Scientist: The surface this nanobody covers on ClpS, the bacterial adaptor for an ATP-dependent Clp protease, is a loop and two helices, with aromatic side chains set among acidic ones.

The target sequence is: MPEAPDVQKIERPTESPSRETEESLDEPWHVILYNDEIHTFDEVIGQLIKATGCSRGRAEDLAWTVHTKGKAEVFSGTFEECLRVEGVLAEIGLVTEIRG

The starting nanobody is: EVQLVESGGGLVQPGGSLRLSCAASGFTFGDYLMSWVRQAPGKGLEWVATIFSSSSHIYYVDSVKGRFTISRDNAKKSLYLQMNSLRAEDTAVYYCARDIDFGAILTGKPRPAHRGQGTLVTVSS

Structure prediction before any mutation:
């Protein structure tokens, strides 16, 4: 299994305390989807569309990238949005990670 | 109901060519990636080629690269496989498949949920 991402790489160049006063993490957060050998391409494509609202062509490109490269960034947005996307992907057992 | 009907198989000499066709019905053809898989006598299914719904991504097993061309016509709900420079090891029943499992390309062992009855290609002198 991949290790947890290094939190030290989350973007604020100075690790600013302003994070405590504003929880809306407007810096892009990223959802990473990992490959598996269980799901079909259409299952993954369908769930990506459901989770992110992307076009079918985009979902096809992402699924292929996950398959060929082992993983792909499938969404970016606020942390709250990434949690929602990850939850939808998890409905069918897809393995994901959120990175800053 | 999903239906996939393959045609175009036959007996051909090594070095020859065949064009396989697959007629699809019972689903929105343009919404699905499509694959060709084959089964040689006494062997399991082998993945051959995949084409995505927009034809933007096309992939082949290494043993057929440069010899086979997968294509589709979404308006005619049809999938094709042009097979050139055929070899004896290409002898198999060829199946048109809707979708393919995520790991099938790496493992070469597809498990398609929907495939047709197949069309036999025999490459022999």
């Amino acid at each position: 299994m991949p290790e947890a991402p290094d939190v030290q790489k989350i973007e604020r160049p100075t690790e600013s305390p302003s994070r405590e006063t504003e929880e809306s993490l407007d810096e892009p957060w990223h959802v990473i989807l990992y490959n598996d050998e269980i799901h079909t391409f259409d299952e993954v494509i369908g769930q990506l569309i459901k989770a992110t609202g992307c076009s079918r062509g985009r979902a096809e490109d992402l699924a292929w990238t996950v398959h060929t490269k082992g993983k792909a960034e499938v969404f970016s947005g606020t942390f709250e949005e990434c949690l929602r996307v990850e939850g939808v992907l998890a409905e069918i057992g897809l393995v994901t990670e959120i990175r800053g | 109901e999903v239906q996939l009907v393959e045609s175009g198989g036959g007996l051909v000499q090594p070095g020859g060519s065949l064009r396989l066709s697959c007629a699809a019905s019972g689903f929105t053809f343009g919404d699905y990636l499509m694959s060709w898989v084959r089964q040689a006598p006494g062997k399991g299914l082998e993945w051959v080629a995949t084409i995505f719904s927009s034809s933007s991504h096309i992939y082949y097993v290494d043993s057929v690269k440069g010899r086979f061309t997968i294509s589709r016509d979404n308006a005619k709900k049809s999938l094709y496989l042009q097979m050139n420079s055929l070899r004896a090891e290409d002898t198999a029943v060829y199946y048109c498949a809707r979708d393919i499992d995520f790991g099938a390309i790496l493992t070469g062992k597809p498990r398609p949920a929907h495939r047709g009855q197949g069309t036999l290609v025999t490459v022999s002198s």

Numbering runs sequentially along each chain, with no antibody scheme. How do the two meet?

Colleague: All the structures and outcomes here are computed predictions, untested by experiment. The binder's CDR1 loop lies by target F41, D42 and R56. CDR2 covers the target helix carrying E60, D61 and W64, while CDR3 pairs with the backbone of target H39 and F41 and reaches H67.

Scientist: Each step is compared with the baseline, the best design so far, and mutations are always in the binder. What do D31→E in CDR1 and I100→V in CDR3 do?

Colleague: Predicted binding is essentially unchanged, so neither is kept. Binder E31 retains the backbone hydrogen bond to target R56, and V100 still touches target F41 and pairs with its backbone, although binder S53 loses its backbone bond to target E60. Both swaps preserve side-chain character, which may explain the tolerance.

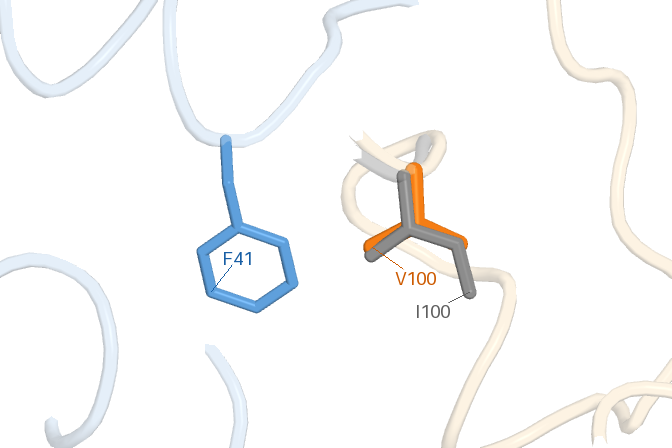
I100→V beside target F41, with the old side chain gray, the new one orange and target residues blue. Only one of the repeated predictions is pictured each time, with dashes for its possible hydrogen bonds; the text follows the consensus of the predictions, so the two can differ.

Scientist: And Y59→V in CDR2 with D101→E in CDR3?

Colleague: Computed binding goes up, and both enter the baseline. Binder V59 gives up tyrosine's hydrogen bond to target W64 but still rests against it, while E101, like the aspartate, only grazes the target loop. Binder D31 gains a salt bridge with target R56 and binder H57 reaches W64, though binder I100 stops packing against target F41. This step alone cannot divide the credit.

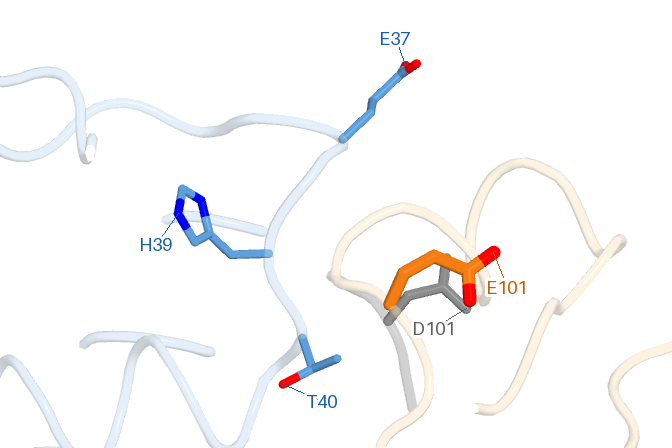
D101→E near target E37, H39 and T40.

Scientist: What about F52→Y and S53→N, side by side in CDR2?

Colleague: The calculation strongly disfavors them, and the binder can no longer be placed reliably. In the baseline, binder F52 nestles against target F41, E60 and W64, and binder S53 hydrogen-bonds to E60. An added hydroxyl or a larger amide might crowd that spot, but there are no dependable new contacts to confirm it.

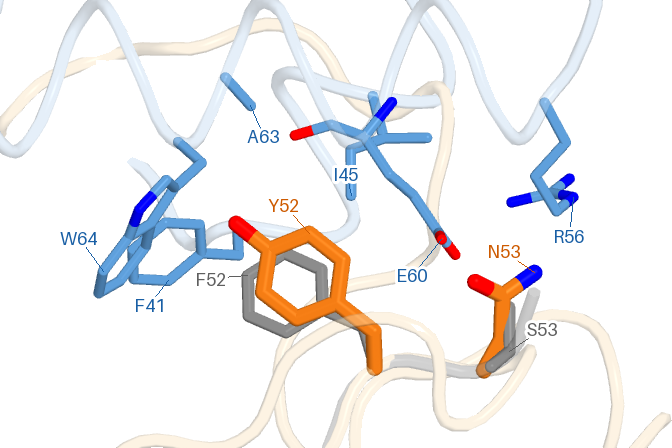
F52→Y and S53→N laid onto the earlier pose, with target F41, E60 and W64 among their neighbors.

Scientist: How does I100→S fare alone?

Colleague: It performs about the same in silico, and isoleucine stays. Serine loses the backbone pairing with target F41 and only brushes target T40. The binder shifts, and its F102 loses the backbone bond to target H39. The contacts don't explain why this costs so little.

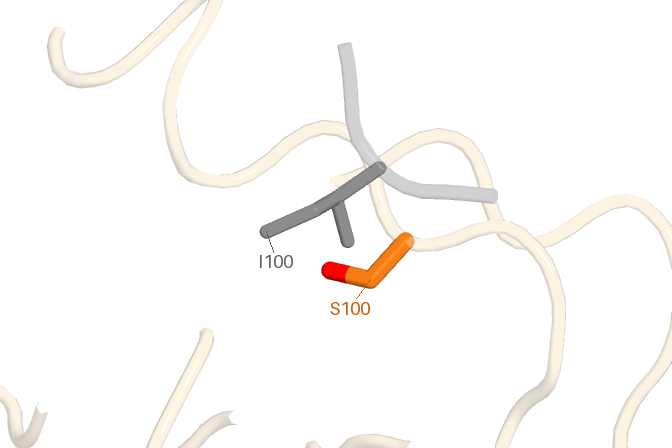
I100→S, with no target residue near enough to draw.

Scientist: Suppose the mutation is L33→V, in CDR1.

Colleague: The modelled interaction gets stronger, so V33 is carried forward. It keeps leucine's contact with target F41 and backbone bond to target D42, and now also leans on D42. In CDR3, binder G103 gains a backbone pairing with target E37, while some contacts with target D36 and H67 go. The shorter side chain may let the loops settle differently.

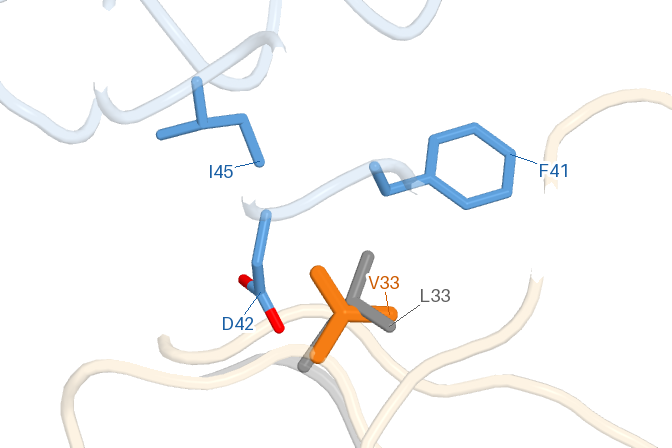
L33→V beside target F41, D42 and I45.

Scientist: And its neighbor, Y32→H?

Colleague: Predicted binding is greatly improved, and H32 joins the baseline. Tyrosine simply lies against target D42, whereas histidine also hydrogen-bonds to it. A ring nitrogen well placed for that carboxylate plausibly accounts for the gain. Meanwhile binder V33 stops leaning on D42, and binder L106 regains target H67.

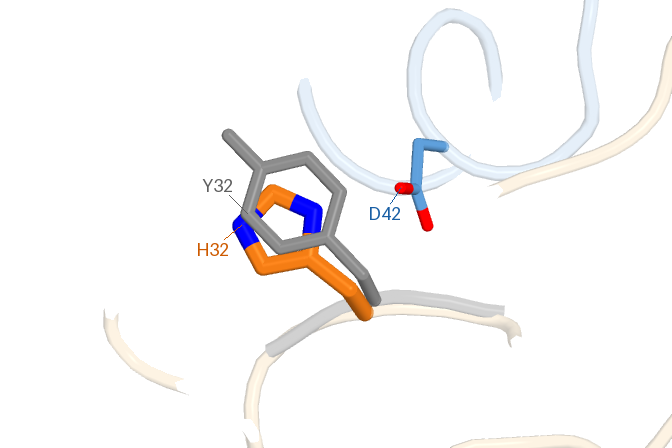
Y32→H next to target D42.

Scientist: Binder D99 in CDR3 also sits near target D42. What happens with D99→T?

Colleague: Computed binding goes down sharply. Threonine removes a close pairing of negative charges and still touches target T40 and D42, but loses aspartate's hydrogen bonds to T40 and the backbone of target F41, keeping the one to the D42 backbone. That network appears to be worth more than the repulsion costs, and D99 stays.

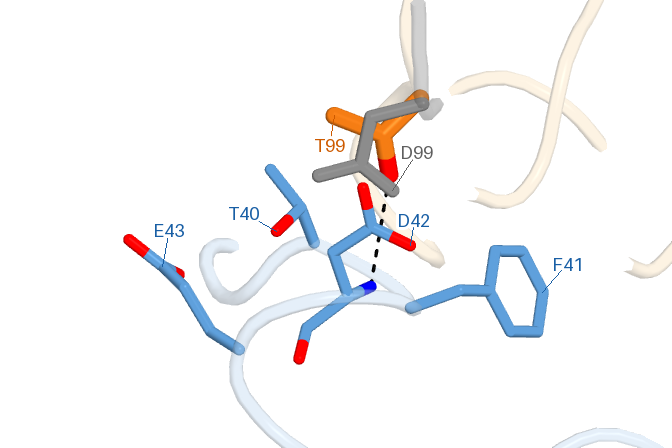
D99→T among target T40, F41, D42 and E43.

Scientist: What does F52→E with D99→Q give?

Colleague: It underperforms badly in silico, with no trustworthy placement on the target. Glutamate puts a charge where the binder's ring meets target F41, I45, W64 and the acidic E60. Glutamine lengthens and neutralizes the side chain that bonds around target T40. Either could be responsible, and neither is kept.

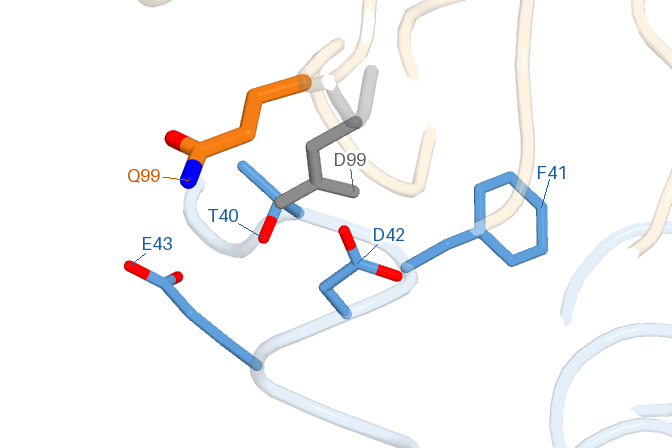
D99→Q with target T40, F41, D42 and E43.

Scientist: How about D99→E together with F102→M, both in CDR3?

Colleague: Predicted binding is reduced, so the baseline holds. Binder E99 remains near the like charge of target D42 but loses aspartate's hydrogen bonds, and binder I100 lets go of target F41. Binder M102 keeps the backbone pairing with target H39 but loses the ring's contacts with target N35 and H67. Glutamate may be too long here, though methionine could contribute.

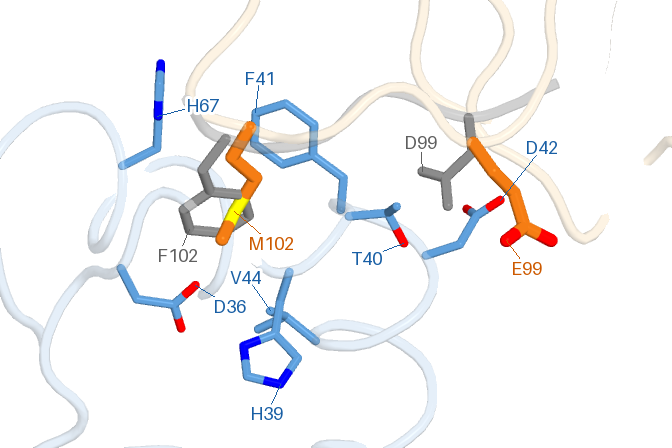
F102→M and D99→E by target residues including H39, T40, F41, D42 and H67.

Scientist: And F52→D with S53→K?

Colleague: The modelled interaction gets much weaker, and no reliable arrangement emerges. The binder gives up both the ring against target F41 and W64 and the hydroxyl that bonds to target E60. Lysine could in principle pair with E60, but aspartate would face a largely nonpolar patch. Their effects can't be separated, and both are dropped.

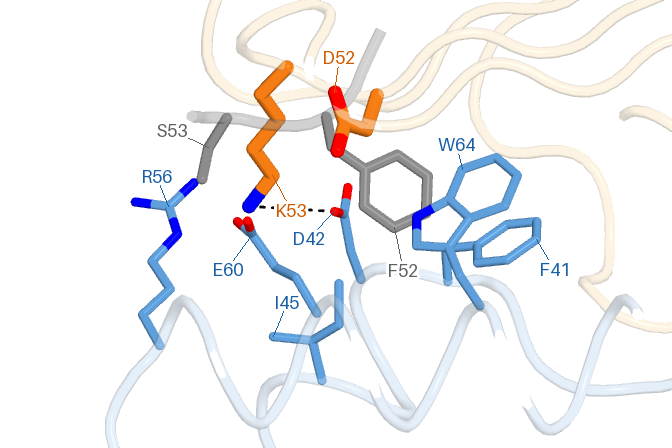
F52→D and S53→K near target residues including F41, I45, E60 and W64.

Scientist: In CDR1, what comes of G30→A and V33→M?

Colleague: That pair is heavily disfavored by the calculation and left behind. Binder position 30 only skims target R56 either way. Binder M33 still contacts target F41 but loses the backbone bond to target D42, and binder S56 loses its bond to target E60. Since valine also beats leucine, position 33 may prefer a compact residue, though replacing glycine could strain the loop too.

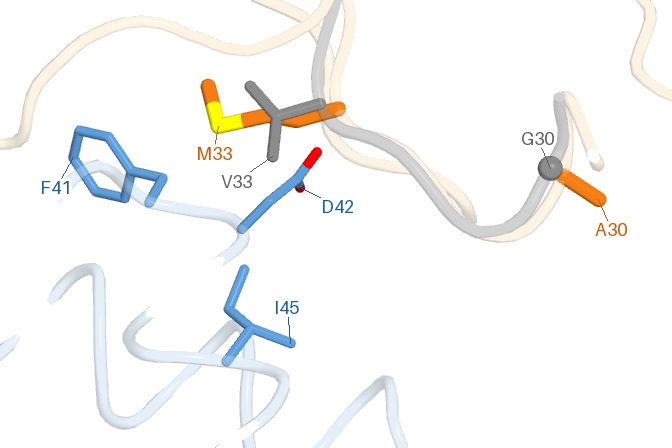
V33→M and G30→A with target F41, D42 and I45.

Scientist: Take S56→N in CDR2 with I100→E in CDR3.

Colleague: Computed binding falls a long way, and neither is retained. Binder position 56 trades a hydrogen bond to target E60 for one to target D61. Binder E100 loses isoleucine's hold on target F41, and neighboring binder D99 loses its hydrogen bonds. Valine and serine are tolerated at 100, so extra negative charge is a plausible culprit, but it isn't isolated.

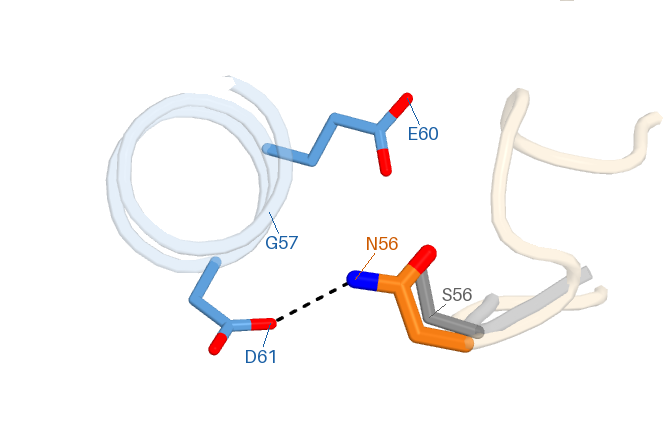
S56→N beside target G57, E60 and D61.

Scientist: What if V59→Y restores the starting residue?

Colleague: Tyrosine underperforms in silico, so valine stays. Both lie against target W64, but with tyrosine, binder D31 loses its packing and salt bridge with target R56. The larger ring may alter how the binder sits. This step supports a contribution from V59 in its earlier pairing with binder E101.

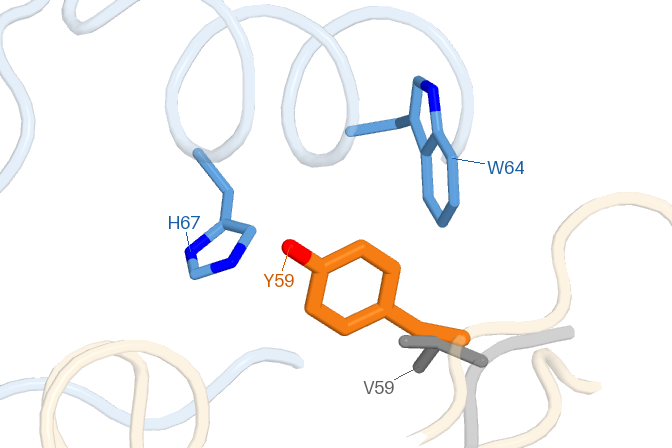
V59→Y near target W64 and H67.

Scientist: And S56→H with R98→H, at the base of CDR3?

Colleague: Predicted binding is greatly reduced, leaving the baseline as it is. Binder H56 loses serine's hydrogen bond to target E60, while position 98 hardly reaches target D42 with either residue. Binder I100 and E101 lose their packing against target F41 and T40, respectively. Arginine might support the shape of CDR3, or histidine might fit poorly at 56; the contacts don't settle it.

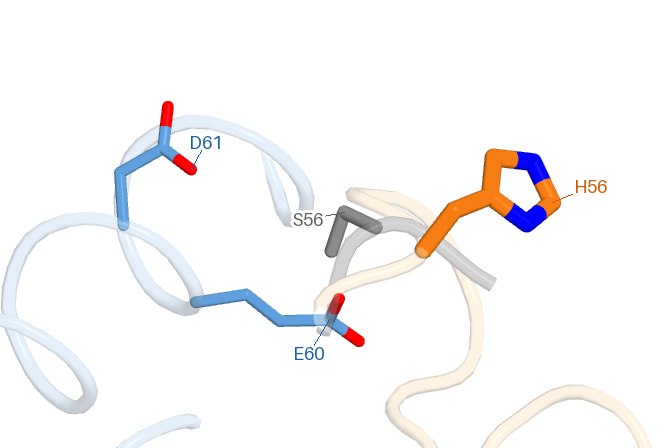
S56→H by target E60 and D61.

Scientist: What is the result of S56→D with F102→I?

Colleague: This variant outperforms the baseline in silico and replaces it. Binder I102 keeps the backbone pairing with target H39 and contacts with target T40, F41 and H67, adding packing on H39 while giving up target N35 and V44. Binder D56 makes no lasting contact, but binder S54 and S55 gain backbone bonds to target E60 as the side-chain bonds from binder S53 and S56 go. The salt bridge between binder D31 and target R56 disappears too, so it seems dispensable. Either loop's adjustment could supply the gain.

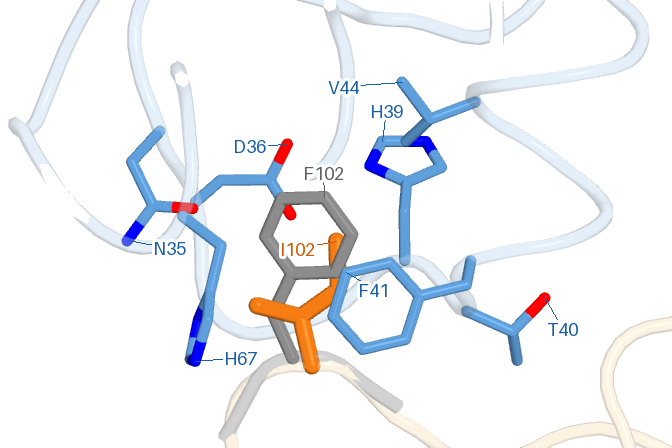
F102→I among target residues including H39, T40, F41 and H67.

Scientist: How do I58→R in CDR2 and D99→R compare?

Colleague: The modelled interaction is far weaker, and both are discarded. Binder position 58 goes from grazing target W64 to no stable contact. Binder R99 loses aspartate's hydrogen bonds, the nanobody shifts, and its I100 leaves target F41. Arginine complements the acidic surface in charge but probably cannot reproduce aspartate's fit, although binder R58 may share the blame.

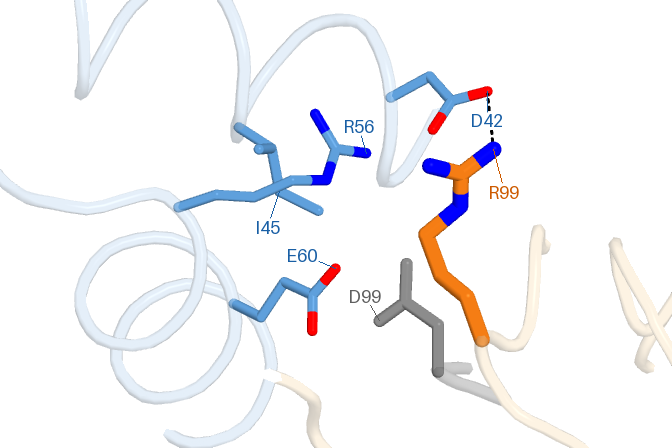
D99→R with the old binder laid onto the new pose, near target D42, I45, R56 and E60.

Scientist: And L106→P in CDR3?

Colleague: Computed binding stays about level, and leucine is retained. Proline loses leucine's contact with target E37, while binder I102 and I105 lose theirs with target H67 and F41, respectively. These contacts seem to matter little here.

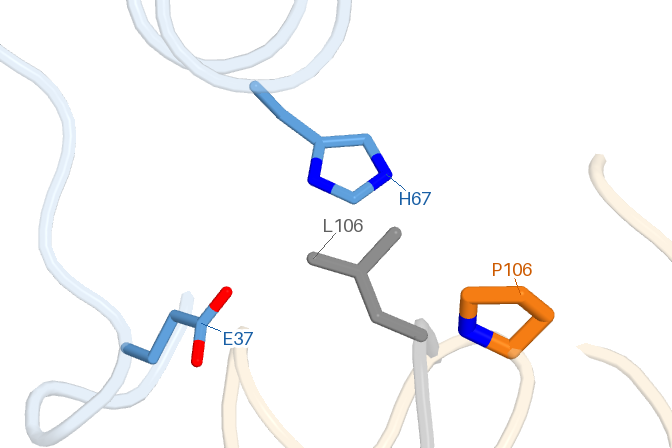
L106→P near target E37 and H67.

Scientist: Which design comes out best overall?

Colleague: The one carrying Y32→H, L33→V, S56→D, Y59→V, D101→E and F102→I. Its predicted binding is much better than the starting nanobody's, and its interface is modelled with confidence.

Its sequence is: EVQLVESGGGLVQPGGSLRLSCAASGFTFGDHVMSWVRQAPGKGLEWVATIFSSSDHIVYVDSVKGRFTISRDNAKKSLYLQMNSLRAEDTAVYYCARDIEIGAILTGKPRPAHRGQGTLVTVSS

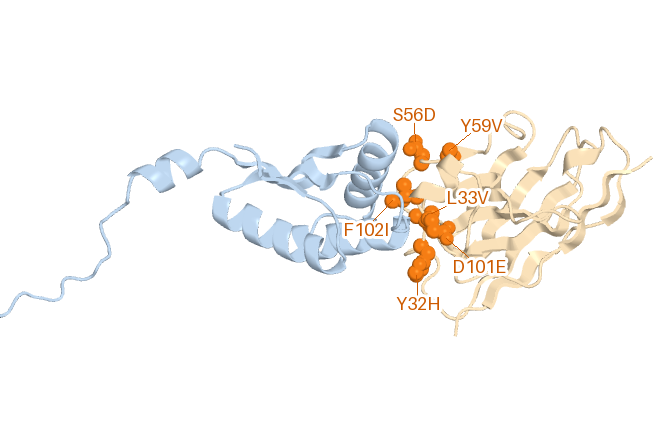
The whole final complex, with the target pale blue, the binder pale orange and side chains that differ from the start as orange spheres.

Scientist: So what does this target want from a binder?

Colleague: Around target T40, F41 and D42, the predictions favor well-placed hydrogen bonds and compact packing: histidine at binder position 32, valine at 33 and aspartate at 99, despite the nearby like charge. Against target W64, they favor valine over tyrosine at binder 59. Single mutations support each of these choices.

Paired mutations give less certain support for phenylalanine at binder 52 against target F41 and W64, serine at 53 beside target E60, and aspartate at 56 together with isoleucine at 102, where the CDR3 backbone pairs with the target loop. Binder positions 100 and 106 tolerate some change.

The predictions argue against replacing binder D99 and, more tentatively, against polar or charged residues at 52, long side chains at 33 or 53, and an acid at 100. On this acidic surface, shape and hydrogen-bond geometry appear to count for more than simply supplying the opposite charge.